# Shaping a nanobody against a nucleoside/nucleotide kinase family protein

A surface crowded with charges poses a chemical problem: water already satisfies its polar groups, so a binder must replace the hydrogen bonds it displaces while finding nonpolar surface to bury. This site, on a nucleoside/nucleotide kinase family protein from *Pseudooceanicola pacificus*, mixes acidic and basic side chains with aromatic and aliphatic ones.

Target sequence: MPPAAPRLLIGLSGAPGSGKSTLAEWITRQLNRQEDQAVAVPMDGFHLDNILLEQRGLMSRKGAAETFDAQGFVHALNRLTREPTVLLPEFDRAADLSRAAAIEVAPRHRIAVVEGNYLSSSAPPWCDAHPLWALRIHLEVPRDTLRTRLIRRWRDHGLSAEDARARAEGNDMVNVDHMAATLTPPDILYRPE

Starting nanobody: QVQLVESGGGLVQAGGSLRLSCAASGIIFSKLTMAWYRQDPGKQRALVARITPAGITKYDDSVKGRFTISRDNAKNTVHLQMNSLKPEDTAVYYCNAYISGEPGGYWGQGTQVTVSS

The predicted pose of the binder on its target:
């Protein structure tokens, strides 16, 4: 008998503020119209814990590529292509930590829709995942639009317009620029209207 | 403007107690992870205790069982109850706050705690 087909990984990358999580959820719902065959997997669960970020002096850089367990993430993607069941972490914002084994990818989930900022990055170890994607989509949003959305996000946290701009222009836009500078050409470049 | 204002520091004899308070303004308090750090002269600030919006706490091993962090969302304050104080607890204590899951954060000006023998 032929071996079972590997699980298909769809990678969805985009800058902070691009709307990638919303698009990933929409794609997952479309794939599940007939049967429960797809599951959404956010990269955020692989964020380094605050204990490690503090030890490394990286608390101010949260969201940057180096603040993720990128090698652990790439290994999890490998497991997703080979193993019938994989349990993955999920970030819990209110608890400010990741919960281990919080997302189940089951044998019925023949498609995993994986979303994260750095899935298309040319930098190791991120680039080591590139052979694993069945399809890589990048959500491209103009830099000025991202800036506006990120400022609004900080305003929604209760900051003044001036403070929100300072926060968005600092760490957030640095991460946007880093992602753009390391972007490997995707299979699909999606520009929402 | 985000402001963090500490109070409650002072001089206390070993074995005594102090209660530090930090009032936060200019940001949605219920979204904040709040923390207390302390700094000995010539050293980096070190975490003493942290409390998240969900109420998850973390303590440095040297203060477990003696210090308690708590938050009052109605008053936008975080507190550090410090019991069984030791001379080695002498430090400047800083309030720290950040939007949970987000980078960076804000610091108070610090309050001195001095524990005499």
């Amino acid at each position: 008998m032929p071996p079972a087909a590997p699980r298909l990984l769809i990678g969805l990358s985009g800058a902070p503020g691009s709307g990638k999580s919303t698009l990933a959820e929409w794609i997952t719902r479309q794939l599940n119209r007939q049967e429960d065959q797809a599951v959404a997997v956010p990269m955020d669960g692989f964020h380094l814990d605050n204990i490690l970020l503090e030890q490394r002096g990286l608390m101010s850089r949260k969201g940057a590529a180096e603040t993720f367990d990128a090698q652990g993430f790439v290994h999890a993607l490998n497991r997703l292509t080979r193993e019938p069941t994989v349990l993955l972490p999920e970030f819990d914002r209110a608890a400010d930590l990741s919960r281990a084994a919080a997302i189940e990818v089951a044998p019925r989930h023949r498609i995993a829709v994986v979303e994260g900022n750095y899935l298309s990055s040319s930098a190791p170890p991120w680039c080591d995942a590139h052979p694993l994607w069945a399809l890589r989509i990048h959500l491209e949003v103009p830099r000025d639009t991202l800036r506006t959305r990120l400022i609004r996000r900080w305003r929604d946290h209760g900051l003044s317009a001036e403070d929100a701009r300072a926060r968005a222009e600092g760490n957030d836009m640095v991460n946007v620029d880093h992602m753009a500078a390391t972007l490997t050409p995707p299979d699909i470049l999606y520009r929402p209207e | 403007q985000v402001q963090l204002v500490e109070s409650g520091g002072g001089l206390v004899q070993a074995g005594g107690s102090l209660r530090l308070s930090c009032a936060a303004s200019g940001i949605i308090f219920s979204k904040l992870t709040m923390a207390w750090y302390r700094q000995d002269p010539g050293k980096q600030r070190a975490l003493v205790a942290r409390i998240t919006p969900a109420g998850i706490t973390k303590y440095d091993d040297s203060v477990k069982g003696r210090f308690t962090i708590s938050r009052d969302n109605a008053k936008n304050t975080v507190h550090l109850q410090m019991n069984s104080l030791k001379p080695e607890d002498t430090a400047v204590y800083y309030c720290n706050a950040y939007i949970s899951g987000e980078p960076g954060g804000y610091w108070g000006q610090g309050t001195q705690v001095t524990v005499s023998s």

Numbering runs sequentially along each chain and follows no antibody scheme. Every structure here is computed, and every gain, loss or tie is an estimate rather than a measurement.

Mutations are always in the nanobody. Each design is made from, and compared with, the best design so far, initially the starting sequence.

## G26→S + A54→P

With G26→S + A54→P, the nanobody is predicted to bind much worse, and no reliable complex emerges. G26 in CDR1 only grazes the target, whereas A54 in CDR2 packs against target A94 and A95 and forms a backbone hydrogen bond with A94. Proline lacks a backbone NH and could break that bond, though the serine may also contribute.

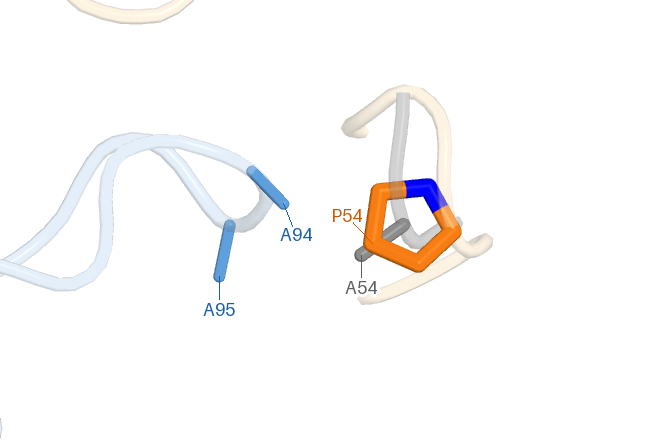
A54→P beside target A94 and A95, with the old side chain gray, the new one orange and target residues blue. These views use one predicted model apiece and draw its polar contacts as dashes; the description keeps to bonds found in a majority of the models.

## Y98→I

Y98→I is predicted to bind far worse. Y98 in CDR3 hydrogen-bonds to target N50 and D96 and rests against target M59. Isoleucine has neither the hydroxyl nor the ring, which may be why the model finds no dependable placement.

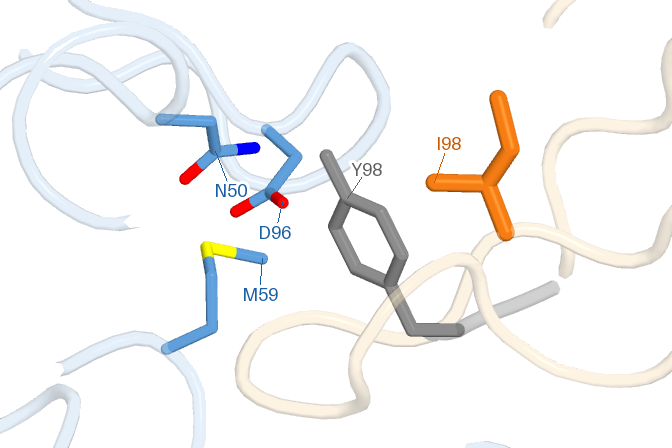
Y98→I with target N50, M59 and D96.

## K31→Y + P103→Y

Predicted binding is worse with K31→Y + P103→Y. In CDR1, Y31 still touches target H157 but loses the lysine's hydrogen bonds to it and to the target D156 backbone. In CDR3, Y103 reaches more surface than proline, including target W154 and D172, while nanobody T33 loses its bond to target D96. The added contact apparently fails to offset the losses.

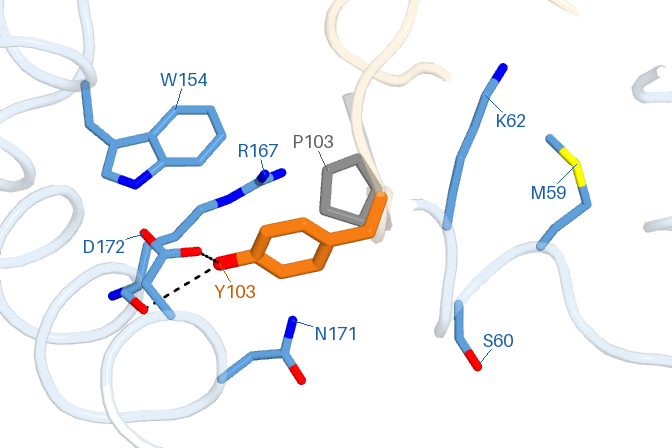
P103→Y among target M59, S60, K62, W154, R167, N171 and D172.

## S100→T

The S100→T design is predicted to bind worse. S100 in CDR3 hydrogen-bonds to target R93 through both backbone and side chain; threonine merely packs against target D96. Nanobody I28, T33 and T52 also lose hydrogen bonds, suggesting that the extra methyl group shifts the whole fit.

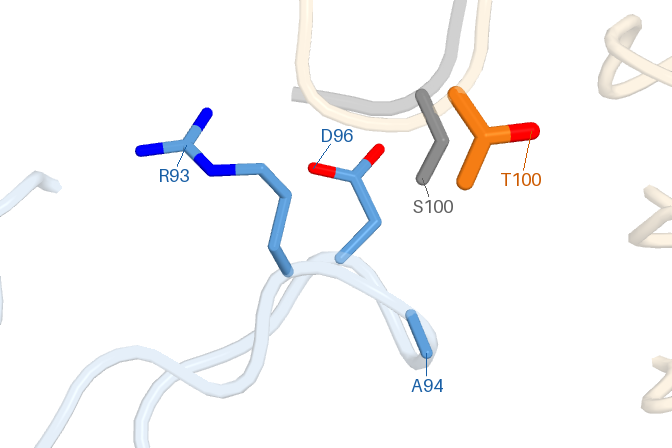
S100→T near target R93, A94 and D96.

## I28→N + I56→P

Together, I28→N + I56→P are predicted to bind worse. N28 in CDR1 keeps the backbone bond to target H157 but gives up isoleucine's packing on H157 and G158. P56 in CDR2 no longer rests on target A95. Nanobody T33 and T52 lose hydrogen bonds, although its E102 gains one. Either loss of nonpolar contact could be responsible.

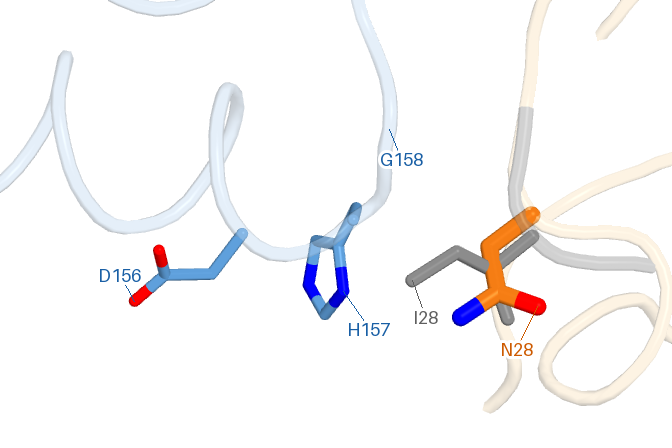
I28→N alongside target D156, H157 and G158.

## S100→G + G101→F

S100→G + G101→F is predicted to bind much worse, without a credible bound arrangement. The pair removes the serine hydroxyl that bonds to target R93 and puts a rigid ring on G101, whose backbone bonds to target D96. Either change could upset CDR3.

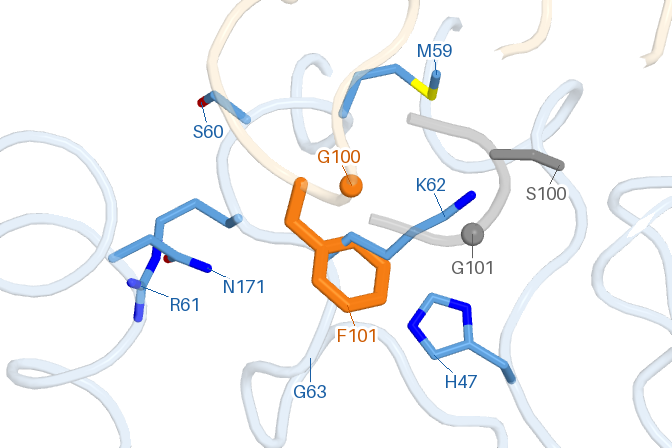
S100→G + G101→F laid onto the earlier pose, with target H47, M59, S60, R61, K62, G63 and N171.

## K31→D + G101→M

K31→D + G101→M is predicted to bind better and becomes the best design so far. D31 retains a hydrogen bond to target H157, though not to D156. M101 trades glycine's backbone bond to target D96 for packing against target D44, H47, F91 and R93, and nanobody R50 and Y98 add contacts too. Flexible, nonpolar methionine plausibly fills space that glycine leaves empty, but this comparison cannot divide the credit.

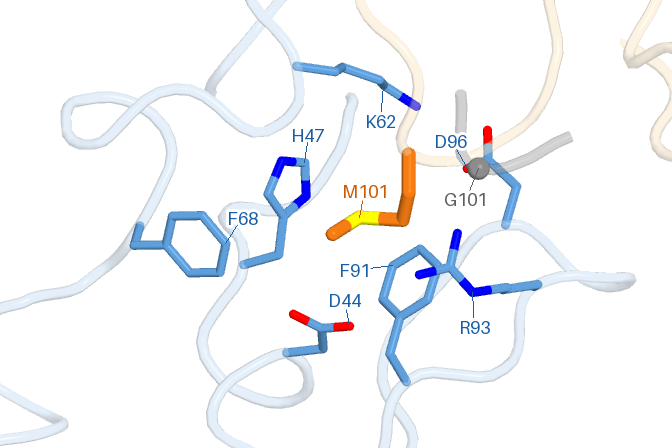
G101→M among target D44, H47, K62, F68, F91, R93 and D96.

## R50→L + M101→S

The prediction for R50→L + M101→S is far worse binding, with no trustworthy complex. Leucine cannot make the salt bridge that R50 in CDR2 forms with target E54, and serine is too short to reproduce methionine's packing. Both losses could matter.

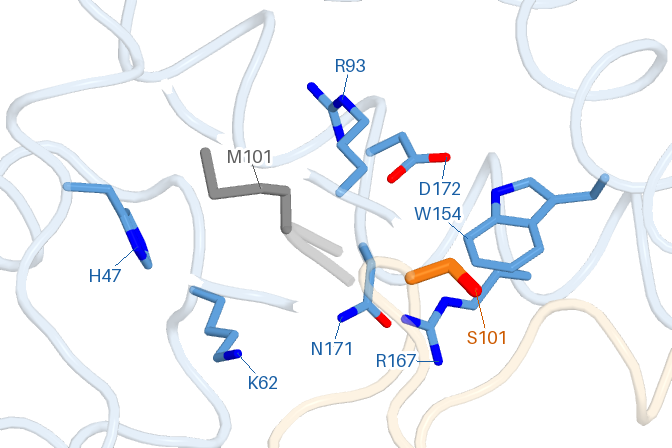
M101→S laid onto the earlier pose, with target H47, K62, R93, W154, R167, N171 and D172.

## S100→N

S100→N is predicted to bind much worse. In the best design so far, S100 hydrogen-bonds to both target R93 and D96. Asparagine keeps the R93 bonds and touches target F91, but loses the bond to D96. As with threonine, a larger polar group seems a poor match here.

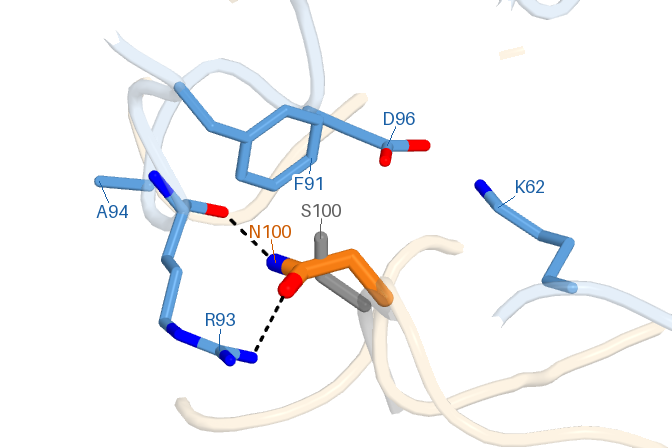
S100→N with target K62, F91, R93, A94 and D96.

## K58→E

With K58→E, the nanobody is predicted to bind better, making this the best design so far. K58 in CDR2 packs against target I51, whereas glutamate only brushes target N50 and I51. These contacts do not explain the gain; a longer-range effect of reversing the charge is one possibility.

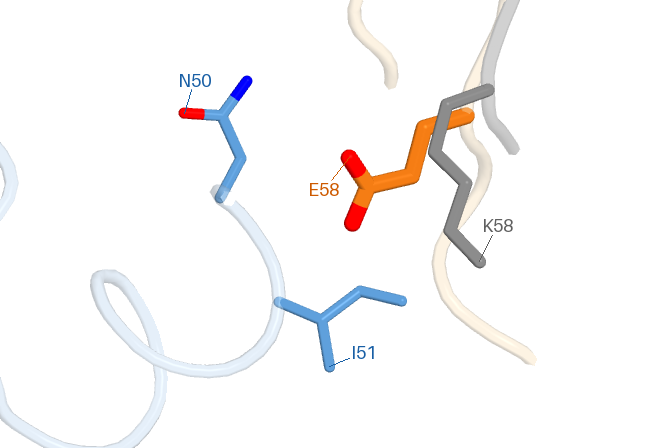
K58→E beside target N50 and I51.

## S100→R + Y106→F

Predicted binding is far worse for S100→R + Y106→F. R100 loses serine's bond to target D96 and brings a positive charge close to target R93, while nanobody M101 stops packing on R93. F106 in CDR3 sits more closely against target L159 and R167 than tyrosine does. Crowding and repulsion at position 100 are the likelier cause, though neither mutation is isolated.

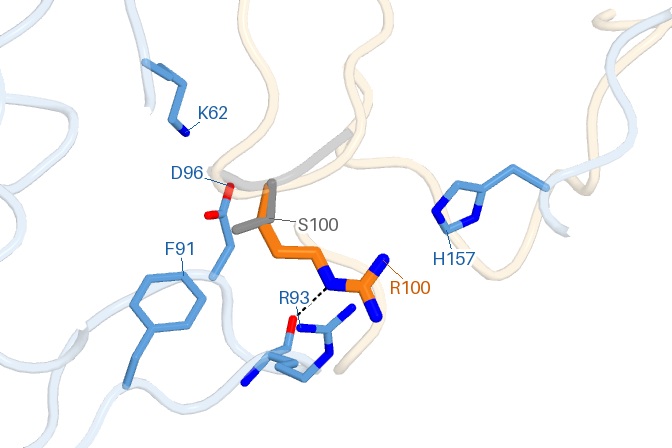
S100→R among target K62, F91, R93, D96 and H157.

## D31→K

D31→K, which restores the starting residue, is predicted to bind much worse. Lysine packs against target H157 and G158 but now lacks the hydrogen bond to H157 that aspartate makes. This single change shows that the model prefers aspartate in the current background, perhaps for its short reach and negative charge.

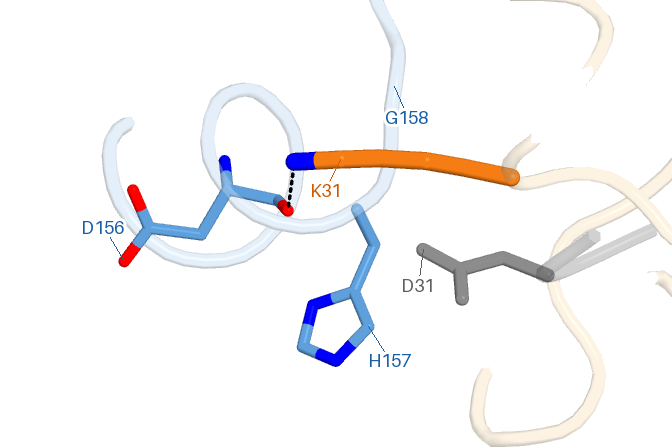
D31→K next to target D156, H157 and G158.

## M101→R

The M101→R design is predicted to bind far worse. Methionine nestles among target D44, H47, F68, F91 and R93, while arginine holds no consistent contact. Nanobody R50 and Y98 lose packing as well. This partly aromatic pocket probably cannot accommodate a long cation beside its own arginine.

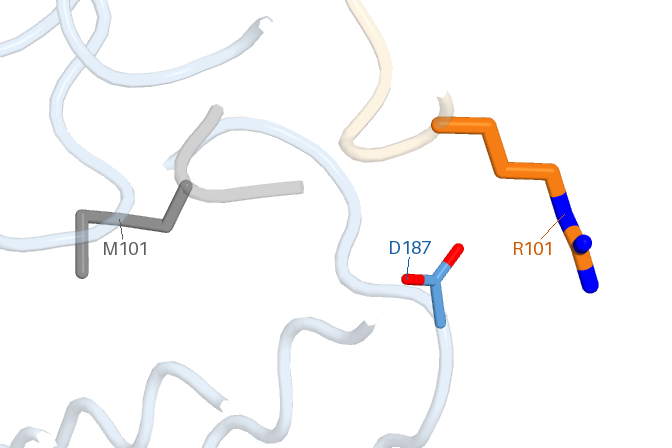
M101→R with the old binder laid onto the new pose and target D187 drawn.

## I56→P + P103→F

I56→P + P103→F is predicted to bind much worse. Proline again weakens the contact with target A95. F103 preserves the contacts with target R61, K62 and R167 and adds target N175, but nanobody S100 loses packing on target R93. These modest shifts do not readily explain so large a drop.

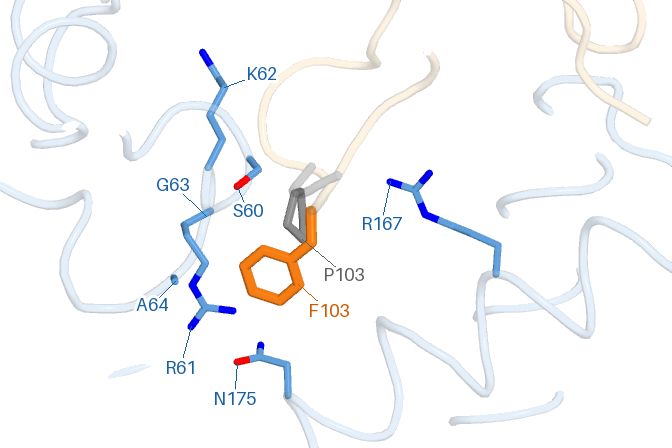
P103→F with target S60, R61, K62, G63, A64, R167 and N175.

## I27→F + P103→R

For I27→F + P103→R, predicted binding is far worse, and the model cannot place the nanobody reliably. I27 in CDR1 packs against target L159, where a ring may fit poorly. P103 lies by target R61, K62 and R167, which could repel another arginine.

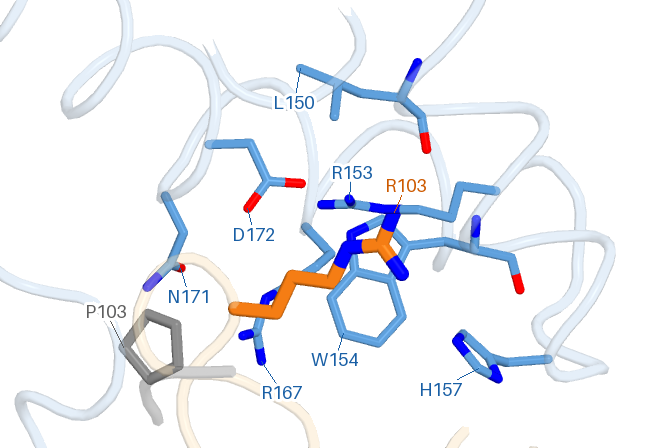
P103→R laid onto the earlier pose, with target L150, R153, W154, H157, R167, N171 and D172.

## Y98→E

Y98→E is predicted to bind much worse and gives no convincing complex. Tyrosine now packs against target M59, K62 and D96 and hydrogen-bonds to D96. Glutamate, like isoleucine, lacks the ring and hydroxyl, and it would also bring negative charge near that aspartate.

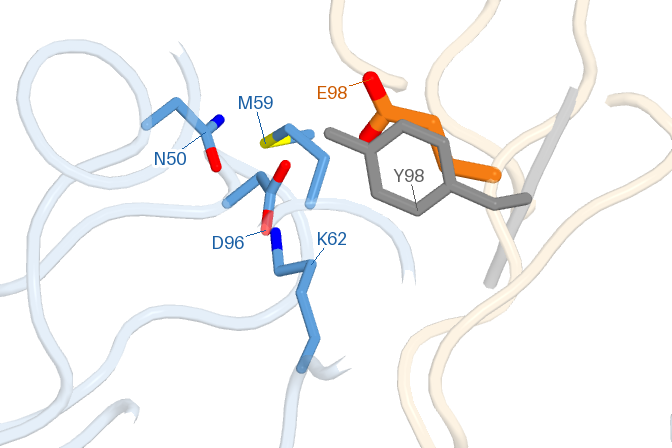
Y98→E laid onto the earlier pose, with target N50, M59, K62 and D96.

## Y98→W + M101→I

The pair Y98→W + M101→I is predicted to bind far worse. W98 retains only the contact with target M59. I101 gains a backbone bond with target G63 but no longer reaches target F68 or R93. Nanobody Y98 and S100 both formerly bonded to target D96, and both bonds disappear. Preserving aromatic and nonpolar character is apparently not enough.

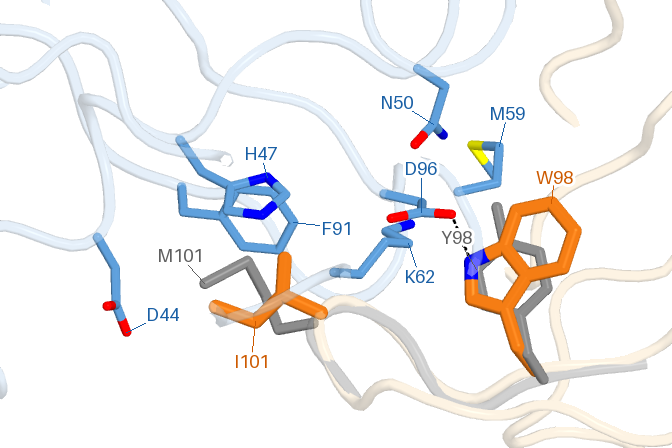
Y98→W + M101→I with target D44, H47, N50, M59, K62, F91 and D96.

## I99→V

I99→V is predicted to bind about equally well, so the best design so far keeps isoleucine. Both side chains pack from CDR3 against target W154 and H157, suggesting that the extra carbon is dispensable. Nanobody T33 regains its bond to target D96 without a clear benefit.

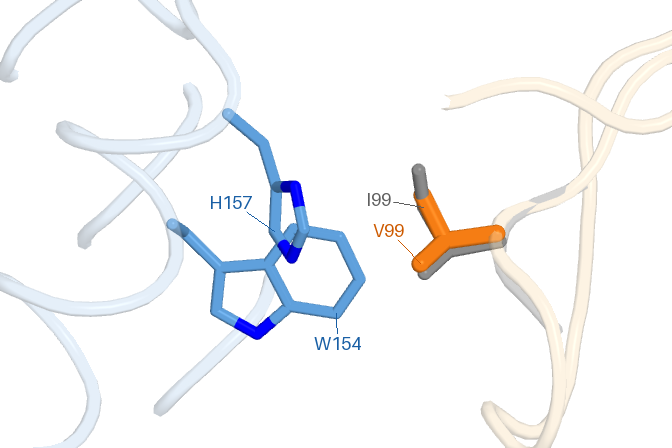
I99→V against target W154 and H157.

## The final design

The best design overall carries K31→D + K58→E + G101→M. It is predicted to bind far better than the starting nanobody, with a confidently modelled interface.

Final nanobody: QVQLVESGGGLVQAGGSLRLSCAASGIIFSDLTMAWYRQDPGKQRALVARITPAGITEYDDSVKGRFTISRDNAKNTVHLQMNSLKPEDTAVYYCNAYISMEPGGYWGQGTQVTVSS

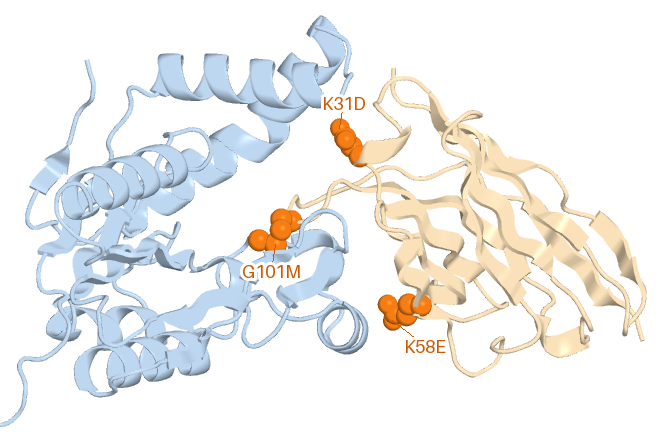
The final complex, with the target pale blue, the nanobody pale orange and side chains that differ from the start as orange spheres.

## What this target wants from a binder

The predictions favor a closely fitted CDR3. Tyrosine at 98 and a small serine at 100 hydrogen-bond to target D96, while methionine at 101 fills the pocket lined by target H47, F68 and F91. Position 99 accepts isoleucine or valine against target W154 and H157.

Elsewhere, the predictions favor aspartate at 31, facing target H157, and glutamate at 58, for reasons the contacts leave open. The modelled interface also uses nanobody I27 and I28 against target H157 to L159, R50 paired with target E54, and T52, A54 and I56 along target A94 and A95. Their individual importance is less certain, since none is mutated alone.

The predictions disfavor replacing Y98, enlarging S100, and placing positive charge at 31 or 101. Designs with proline at 54 or 56, or a bulky residue at 103, are also predicted to bind worse, though each carries a second mutation that may share the blame.